Designing a minibinder against ElaA

The target is the ElaA protein from Halolactibacillus, or possibly one domain of it.

Target sequence: MSWHVKTFQDLSPHKWYEIAKLRSDVFIVEQTSAYHEFDDLDQQSLHLYYEDEGKVVSYCRIIPEGYVYSEATISRVIVKKSHRKTGLGKQLLKRAVEVASEADTKSIQIQAEQYLTEFYQGFGFEVISEPYLDCDIYHVDMIRRRKDVSSQTI

The starting binder is a helical protein of 70 residues: NLDEEIDEEATPAQKRYIRRAVDHALEFLDADEETALKIAAEAGFSPKQQELFLAYFRREEREMEEEEQR

This is the structural model for those sequences.
Amino acid sequence: MSWHVKTFQDLSPHKWYEIAKLRSDVFIVEQTSAYHEFDDLDQQSLHLYYEDEGKVVSYCRIIPEGYVYSEATISRVIVKKSHRKTGLGKQLLKRAVEVASEADTKSIQIQAEQYLTEFYQGFGFEVISEPYLDCDIYHVDMIRRRKDVSSQTI
Amino acid sequence: NLDEEIDEEATPAQKRYIRRAVDHALEFLDADEETALKIAAEAGFSPKQQELFLAYFRREEREMEEEEQR
Repeated sequence: MSWHVKTFQDLSPHKWYEIAKLRSDVFIVEQTSAYHEFDDLDQQSLHLYYEDEGKVVSYCRIIPEGYVYSEATISRVIVKKSHRKTGLGKQLLKRAVEVASEADTKSIQIQAEQYLTEFYQGFGFEVISEPYLDCDIYHVDMIRRRKDVSSQTI
Repeated sequence: NLDEEIDEEATPAQKRYIRRAVDHALEFLDADEETALKIAAEAGFSPKQQELFLAYFRREEREMEEEEQR
């Protein structure tokens, strides 16, 4: 079992094909939607994934500062059905935050389904908007702020 | 046939987001049924959409239990 963090350029063609197929299977085929899953952000992103027996079983994309928000962001979050209720989803987000925050020197902003608010709060995210409908589901904007001082307390 | 009844109650886009909420409940929240109902209410689903969500949730739980018992 192993975690991997790769730039787009460091992905082998075979690994990229596997990731792209996994994302297509989840976000296009399973969800029966036709939209542009590939949005030209992958080339500028870090690709975080977990392998089990050589296969990608969890994945997300980390988009650097300045592309979607001033802050870094996380998208395309996947845990394969075979690995549900194993804690892998929490591990994926913990690792994604560690990578995206770069030792707490960078903030992270996300658009979150409202029902995931408590989940993200467990990783240090805080709500920065009122709830709003997006595609018939309530969402909030959330930010995890970088740390400015090592002695700061709440 | 269950899928046909569910299809008649929601648009394709609504079904997509309902299935996605089920996946999040199971993948990230380790939800039981009580937690799943809270999730549906916080997602802004109508009562009929909550029925659809719960039907999908129970089906996925059964499939997971069957796989674990193999």

The site on the target includes a hydrophobic patch around V77, V79, L116 and F119. Y115, E113, E118 and I137 lie to one side, and a basic loop carrying K81, R84 and K85 lies to the other. The binder faces it mainly with helix 2, flanked by helices 3 and 4.

All structures and outcomes here come from computation, and none has been measured in an assay. Each mutant is compared with the reference, the best design up to that point, which is initially the starting binder.

With A21R and F28L, the binder is predicted to bind less tightly. Both positions are on helix 2, where A21 rests against the target's Y115 and F28 against its V77, G89 and F119. The mutant has no reliable docked structure. Arginine may be too large for the alanine's place, but the two changes cannot be separated here.

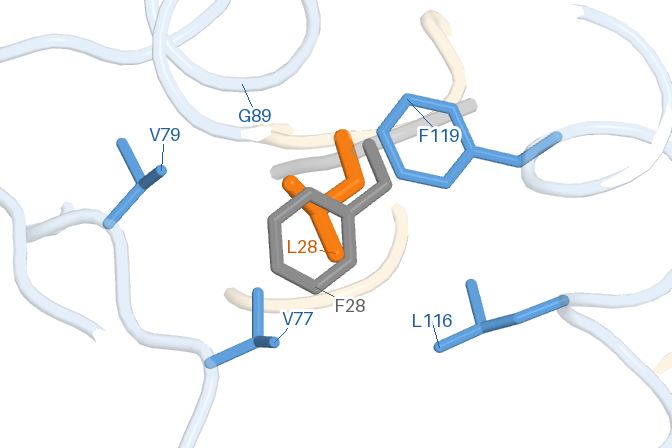
F28L near target V77, V79, L116 and F119, with the old side chain gray, the new one orange and target residues blue. Here and below, any dashes link polar atoms that lie close in one sampled model; the text follows the consensus of the predictions, so the two can differ.

When R20Q and K38E are modeled, the complex is about as stable as before. On helix 2, R20 lies against the target's Q31 and forms a salt bridge with its E113. Glutamine keeps a hydrogen bond to E113, which may be an adequate substitute. K38, on helix 3, only grazes the target's E118, so it has little to lose.

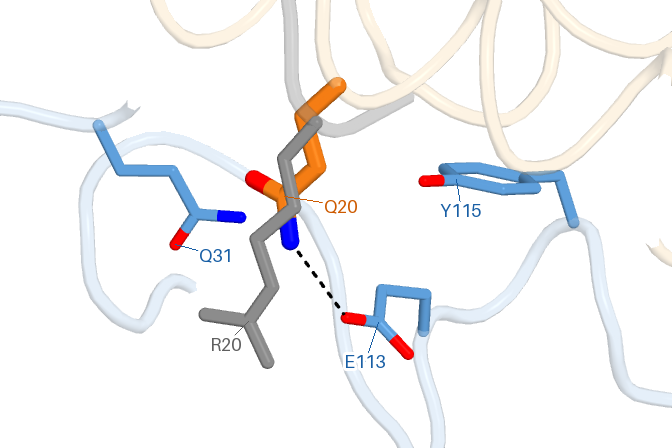
R20Q with target Q31, E113 and Y115.

A quick look at E42K suggests that it helps predicted binding. This helix 3 residue lies against the target's Y115. Lysine keeps that contact and adds a salt bridge to the target's E118, so the gain probably comes from placing a positive charge beside an acid. This mutant becomes the reference.

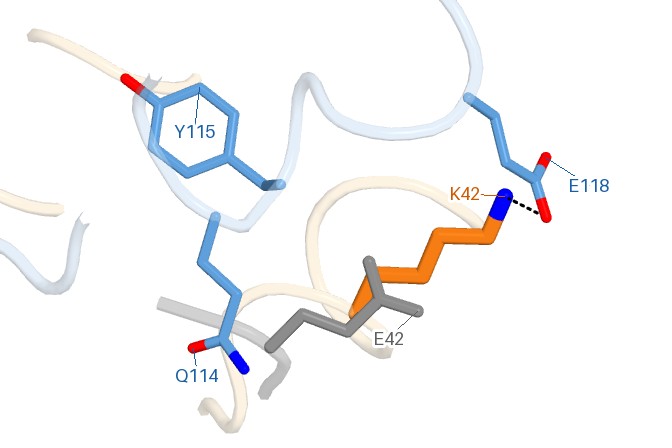
E42K with target Q114, Y115 and E118.

With H24Q and E27Q, both on helix 2, the binder is expected to hold the target less tightly. Q24 hydrogen-bonds to the target's E113 but lacks the histidine's bond to Y115. Q27 gives up a salt bridge with the target's R84 and bonds to the backbone of its V79. Either loss could be responsible.

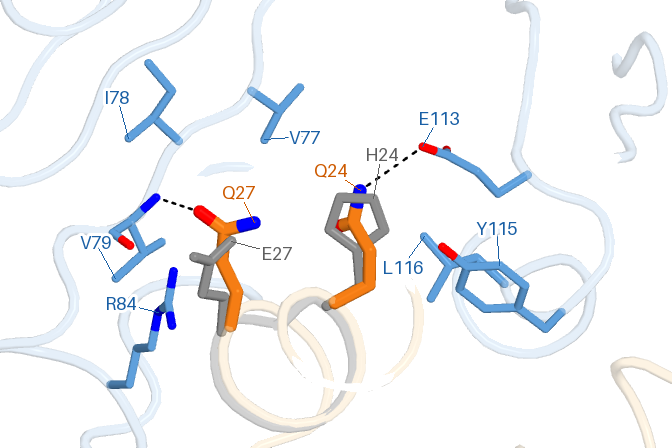
E27Q and H24Q with target V79, R84, E113, Y115 and L116.

Modeling R16Q and R20H leaves the stability of the complex roughly unchanged. These helix 2 arginines form salt bridges with the target's D136 and E113, respectively, and both bridges go. Instead, Q16 bonds to the target backbone at Q31, H20 stays against the target's I137, and the binder's H24 switches its hydrogen bond from Y115 to E113. The new contacts may offset the lost ones.

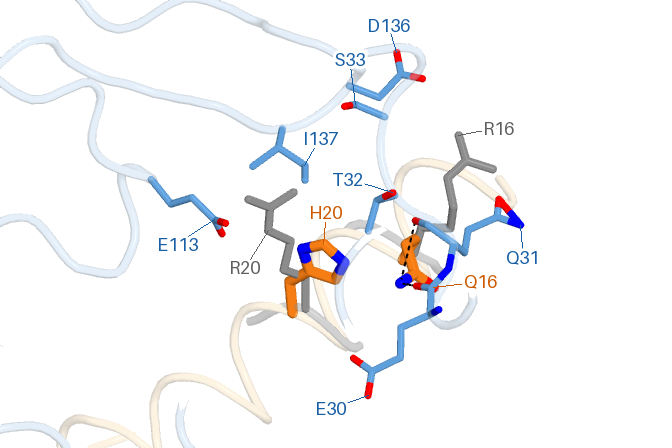
R20H and R16Q with target Q31, E113, D136 and I137.

H24F with F28Y seems to hurt predicted binding badly, and no dependable complex emerges. Phenylalanine cannot make the hydrogen bond from H24 to the target's Y115. Tyrosine brings a hydroxyl to where F28 meets the target's nonpolar V77, V79, L116 and F119. Either change could upset the fit.

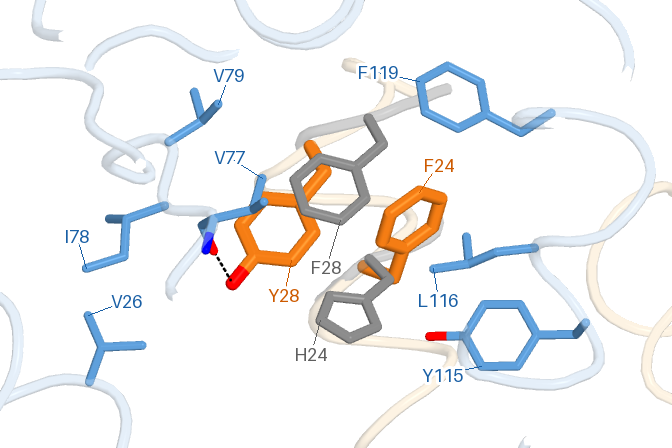
F28Y and H24F with target V77, V79, Y115, L116 and F119.

With F28G alone, the binder is predicted to bind far less tightly, and its placement on the target becomes uncertain. Glycine removes the whole side chain from the hydrophobic patch and also favors a helix poorly. The result suggests that position 28 anchors the interface.

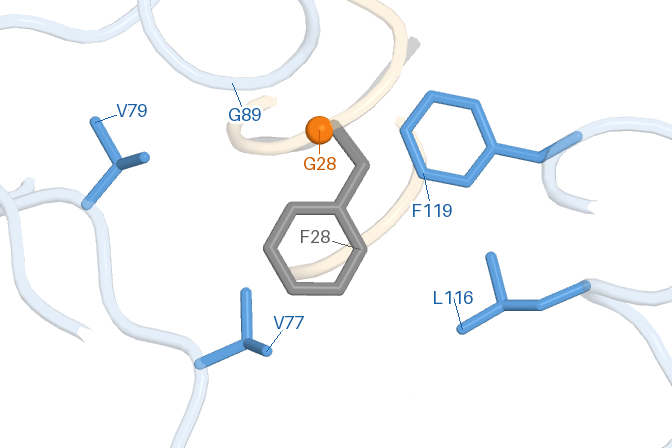
F28G with target V77, V79, L116 and F119.

When H24N and E27Q are modeled, the complex is essentially unaffected. N24 hydrogen-bonds to both E113 and Y115 of the target, while Q27 bonds to the target backbone at V77 and V79. This mutant differs from the H24Q and E27Q mutant only at position 24, so asparagine suits that spot better than glutamine. Its shorter reach may put its polar atoms closer to where histidine holds them.

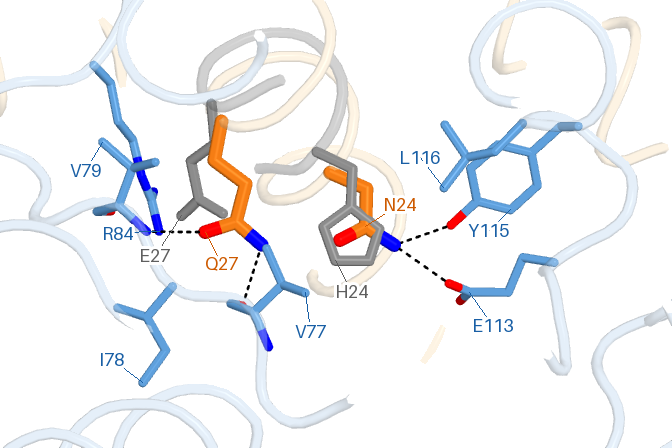
E27Q and H24N with target V77, V79, R84, E113 and Y115.

D23P with E60D appears to weaken predicted binding. D23 on helix 2 and E60 on helix 4 both lose salt bridges to the target's R84. D60 still pairs with the target's K81 but sits near its like-charged E30. The binder's D30 also loses its hydrogen bonds to the target backbone at K85 and G87, perhaps because proline distorts the helix leading up to it.

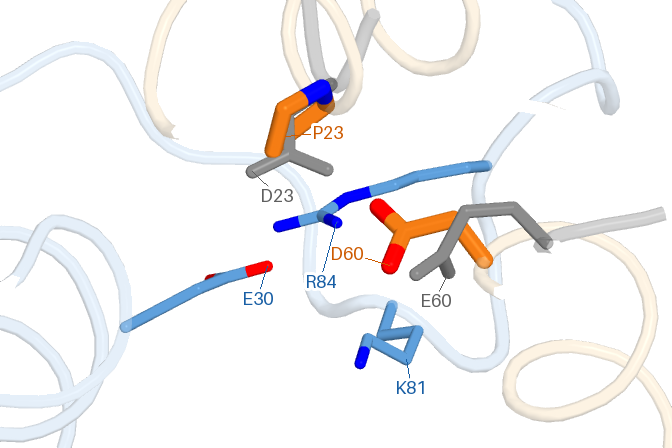
E60D and D23P with target E30, K81 and R84.

With F28L and K42D, the binder is expected to bind about as tightly as the reference. L28 touches only F119 of the target's patch. D42 loses the salt bridge to the target's E118, but the binder's K38 takes it over, which may compensate. Since leucine is tolerated here, A21R becomes the likelier cause of the earlier loss with F28L.

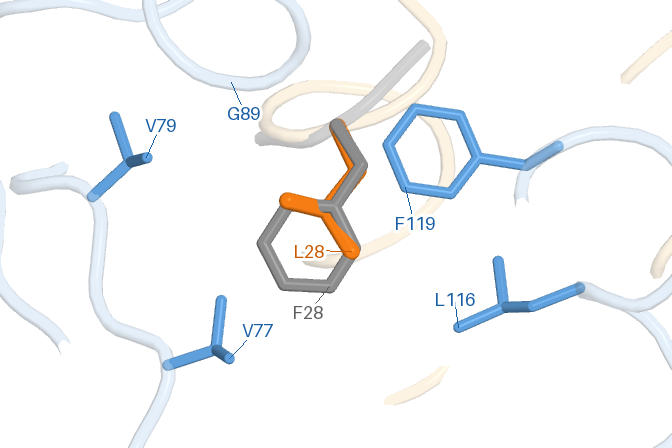
F28L with target V77, V79, L116 and F119.

When E27K and A31R are modeled, the complex is strongly destabilized and has no trustworthy structure. E27 pairs with the target's R84, and A31, in the loop after helix 2, makes a backbone hydrogen bond to the target's K85. Both changes put positive charge beside this basic loop, so repulsion is a plausible cause.

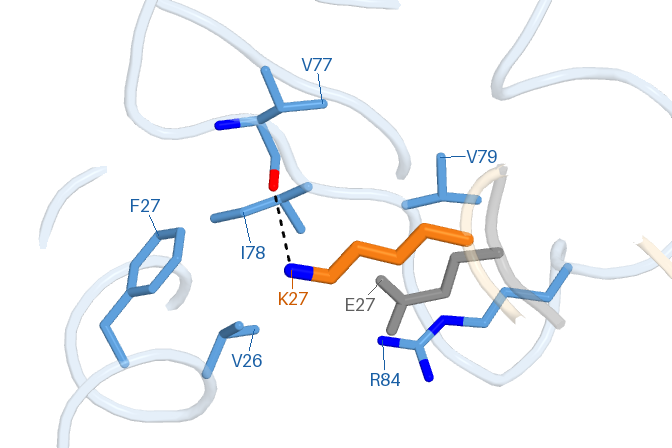
E27K with target V77, I78, V79 and R84.

H24W with F57E comes out much worse for predicted binding, with no clear docking. Tryptophan is probably too bulky for the space H24 occupies among the target's E113, Y115 and L116. F57, on helix 4, has no consistent contact with the target, but a charge there could disturb the binder's own fold.

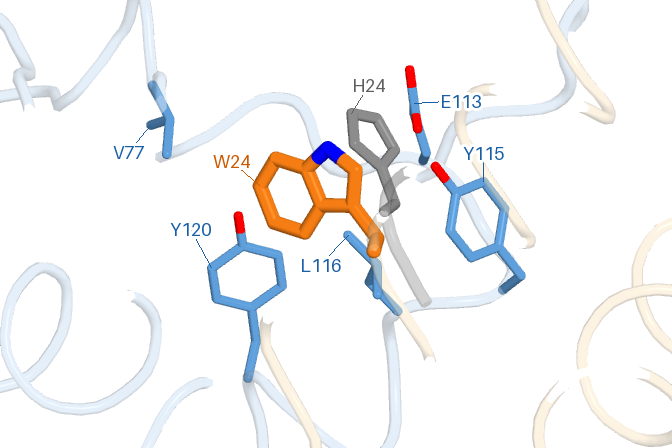
H24W with target E113, Y115, L116 and Y120.

With D23S and F28L, the binder is predicted to bind more tightly. S23 gives up the salt bridge to the target's R84 and lightly touches its E30, Q31 and R84. L28 sits against the target's G89, L116 and F119, and the binder's L26 gains a backbone hydrogen bond to the target's K85. Removing an acid near the target's E30 may help, as may a closer fit of helix 2, though neither change is isolated. Both are carried into the new reference.

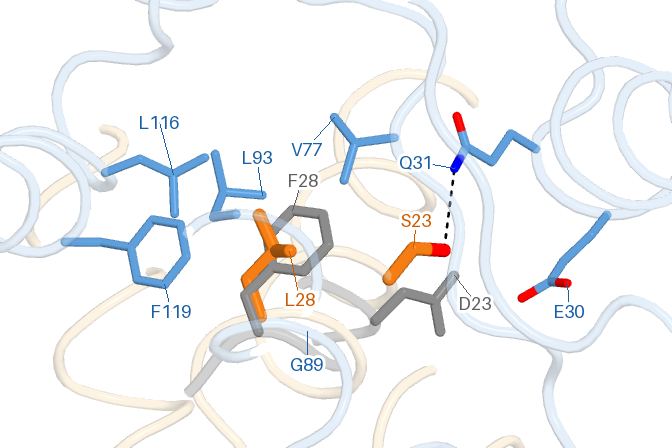
F28L and D23S with target E30, Q31, G89, L116 and F119.

Modeling Y17W and E61D gives a less stable complex. W17, on helix 2, keeps the tyrosine's contacts with the target's C135 and I137 and adds a hydrogen bond to the C135 backbone. D61, on helix 4, keeps the salt bridge to the target's K85. The binder's L26 loses its hold on K85, but the contacts at the changed positions do not explain the decline.

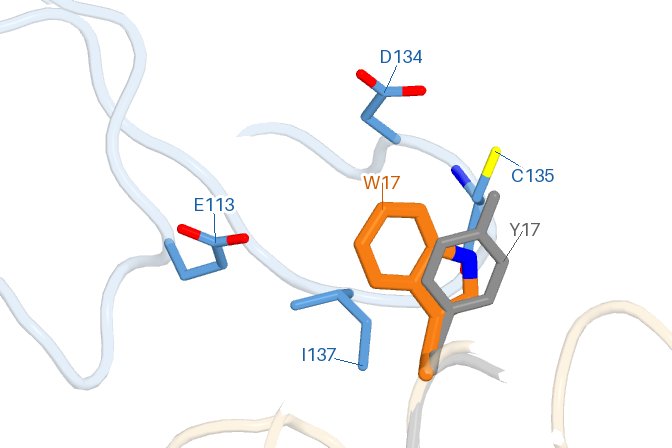
Y17W with target C135 and I137.

L28I seems to cost a great deal of predicted binding. Isoleucine keeps contact with the target's F119 and reaches its V77, but loses G89 and L116. The two side chains are equal in size and both nonpolar, so shape probably matters. Isoleucine branches next to the backbone, which restricts how it can settle into the patch.

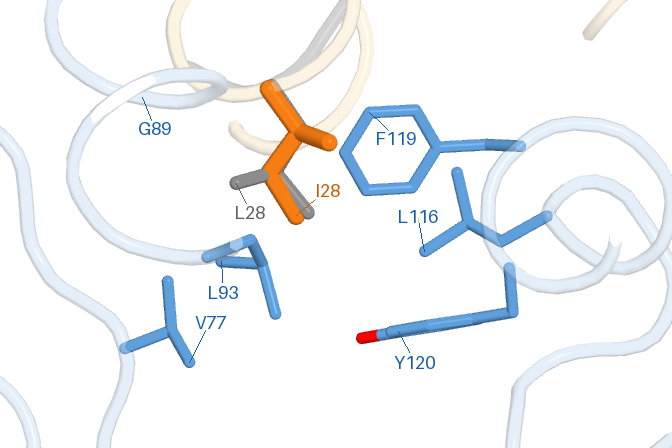
L28I with target V77, G89, L116 and F119.

With A21G and L28Q, the binder is expected to bind far more weakly, and it finds no well-defined position. Glycine removes the methyl group that meets the target's Y115 and may loosen helix 2. Glutamine puts a polar amide into the hydrophobic patch, where it would probably lack hydrogen-bond partners.

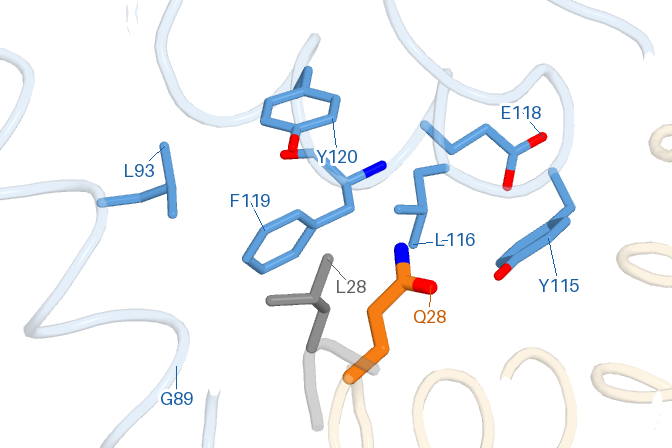
L28Q with target G89, L93, L116 and F119.

When L26Y and L28F are modeled, the complex is greatly destabilized. Y26, on helix 2, still lies against the target's R84 and K85 but loses the backbone hydrogen bond to K85. The binder's E27 and D30 lose their bonds to the target backbone too. F28 contacts the patch much as it did in earlier references, so the larger ring at 26 is the likelier cause, though it is not tested alone.

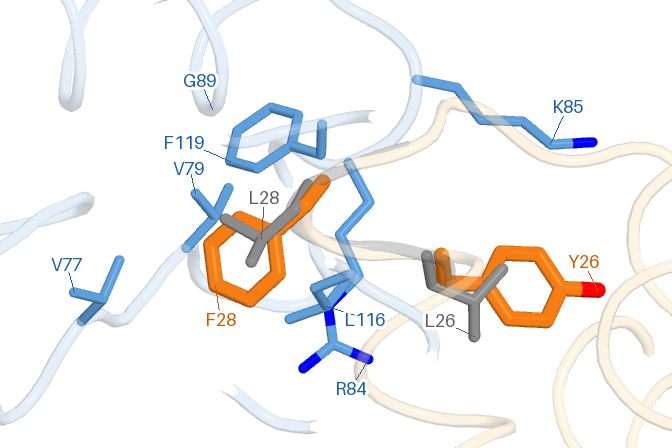
L28F and L26Y with target V77, V79, R84, K85 and F119.

E27Q with I39L appears to improve predicted binding. Q27 loses the salt bridge to the target's R84 but keeps its packing there and its hydrogen bond to the target backbone at V79. L39, on helix 3, lies against the target's Y115 as isoleucine did, and the binder's D30 regains a bond to the target backbone at K85. These small shifts do not show which change helps. This mutant becomes the reference.

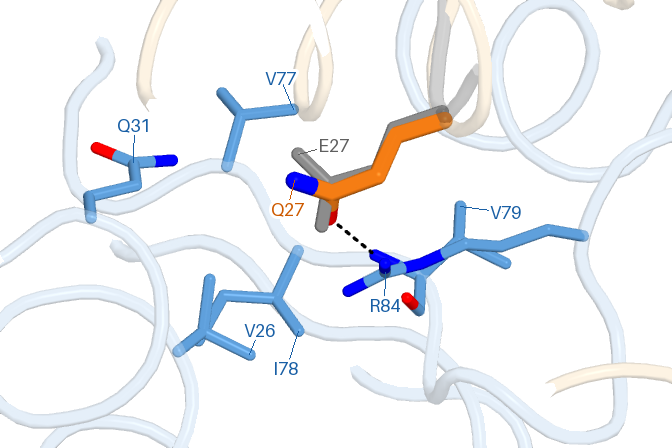
E27Q with target V77, I78, V79 and R84.

With Y17E, the binder is predicted to bind about as tightly as before. Glutamate loses the tyrosine's contact with the target's Y115 but still touches its I137, which the binder's F45 now contacts as well. An aromatic ring seems dispensable here, and the reference stays as it is.

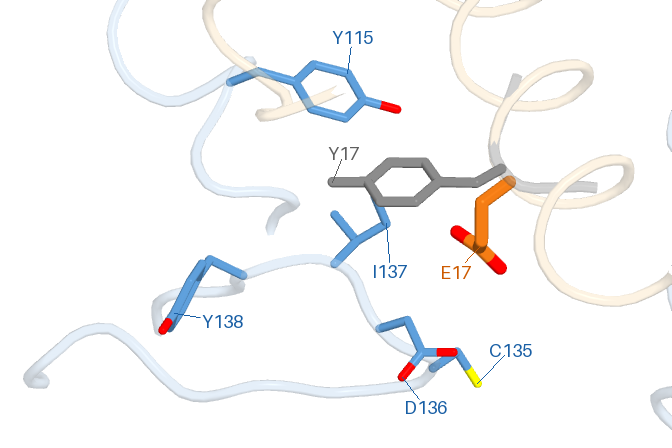
Y17E with target Y115, C135 and I137.

The best design overall carries D23S, E27Q, F28L, I39L and E42K. It is predicted to bind far better than the starting binder, and its interface is modeled with confidence.

Final sequence: NLDEEIDEEATPAQKRYIRRAVSHALQLLDADEETALKLAAKAGFSPKQQELFLAYFRREEREMEEEEQR

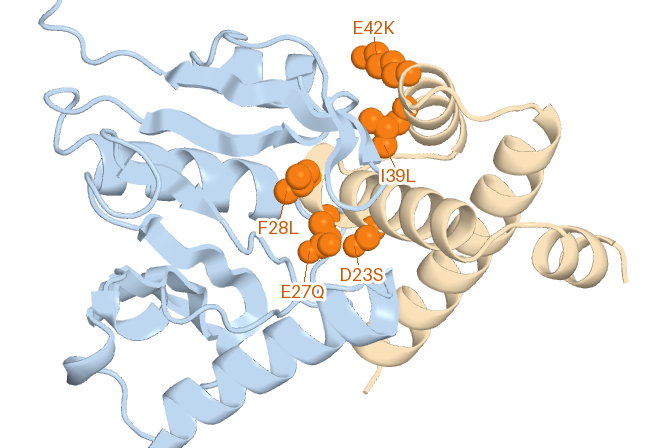
The whole final complex, with the target pale blue, the binder pale orange and the side chains that differ from the start shown as orange spheres.

The predictions favor a hydrophobic anchor at binder position 28, against the target's L116 and F119. Leucine is in the best design and phenylalanine also serves, while glycine and isoleucine each fare very poorly. Around the target's Y115, they favor alanine at binder position 21, a compact hydrogen-bonding residue such as histidine or asparagine at 24, leucine or isoleucine at 39, and lysine at 42 to pair with the target's E118.

Along the target's basic loop, the favored design has binder Q27, D30 and A31 bonding to the target backbone, with leucine at 26 and acids on helix 4 facing the target's K81 and K85. A serine at binder position 23 hydrogen-bonds to the target's E30 and Q31. Binder positions 16, 17 and 20 appear more forgiving. On the weaker evidence of paired changes, the predictions disfavor polar groups at 28, larger side chains at 21, 24 and 26, proline or glycine within helix 2, and positive charge at 27 or 31.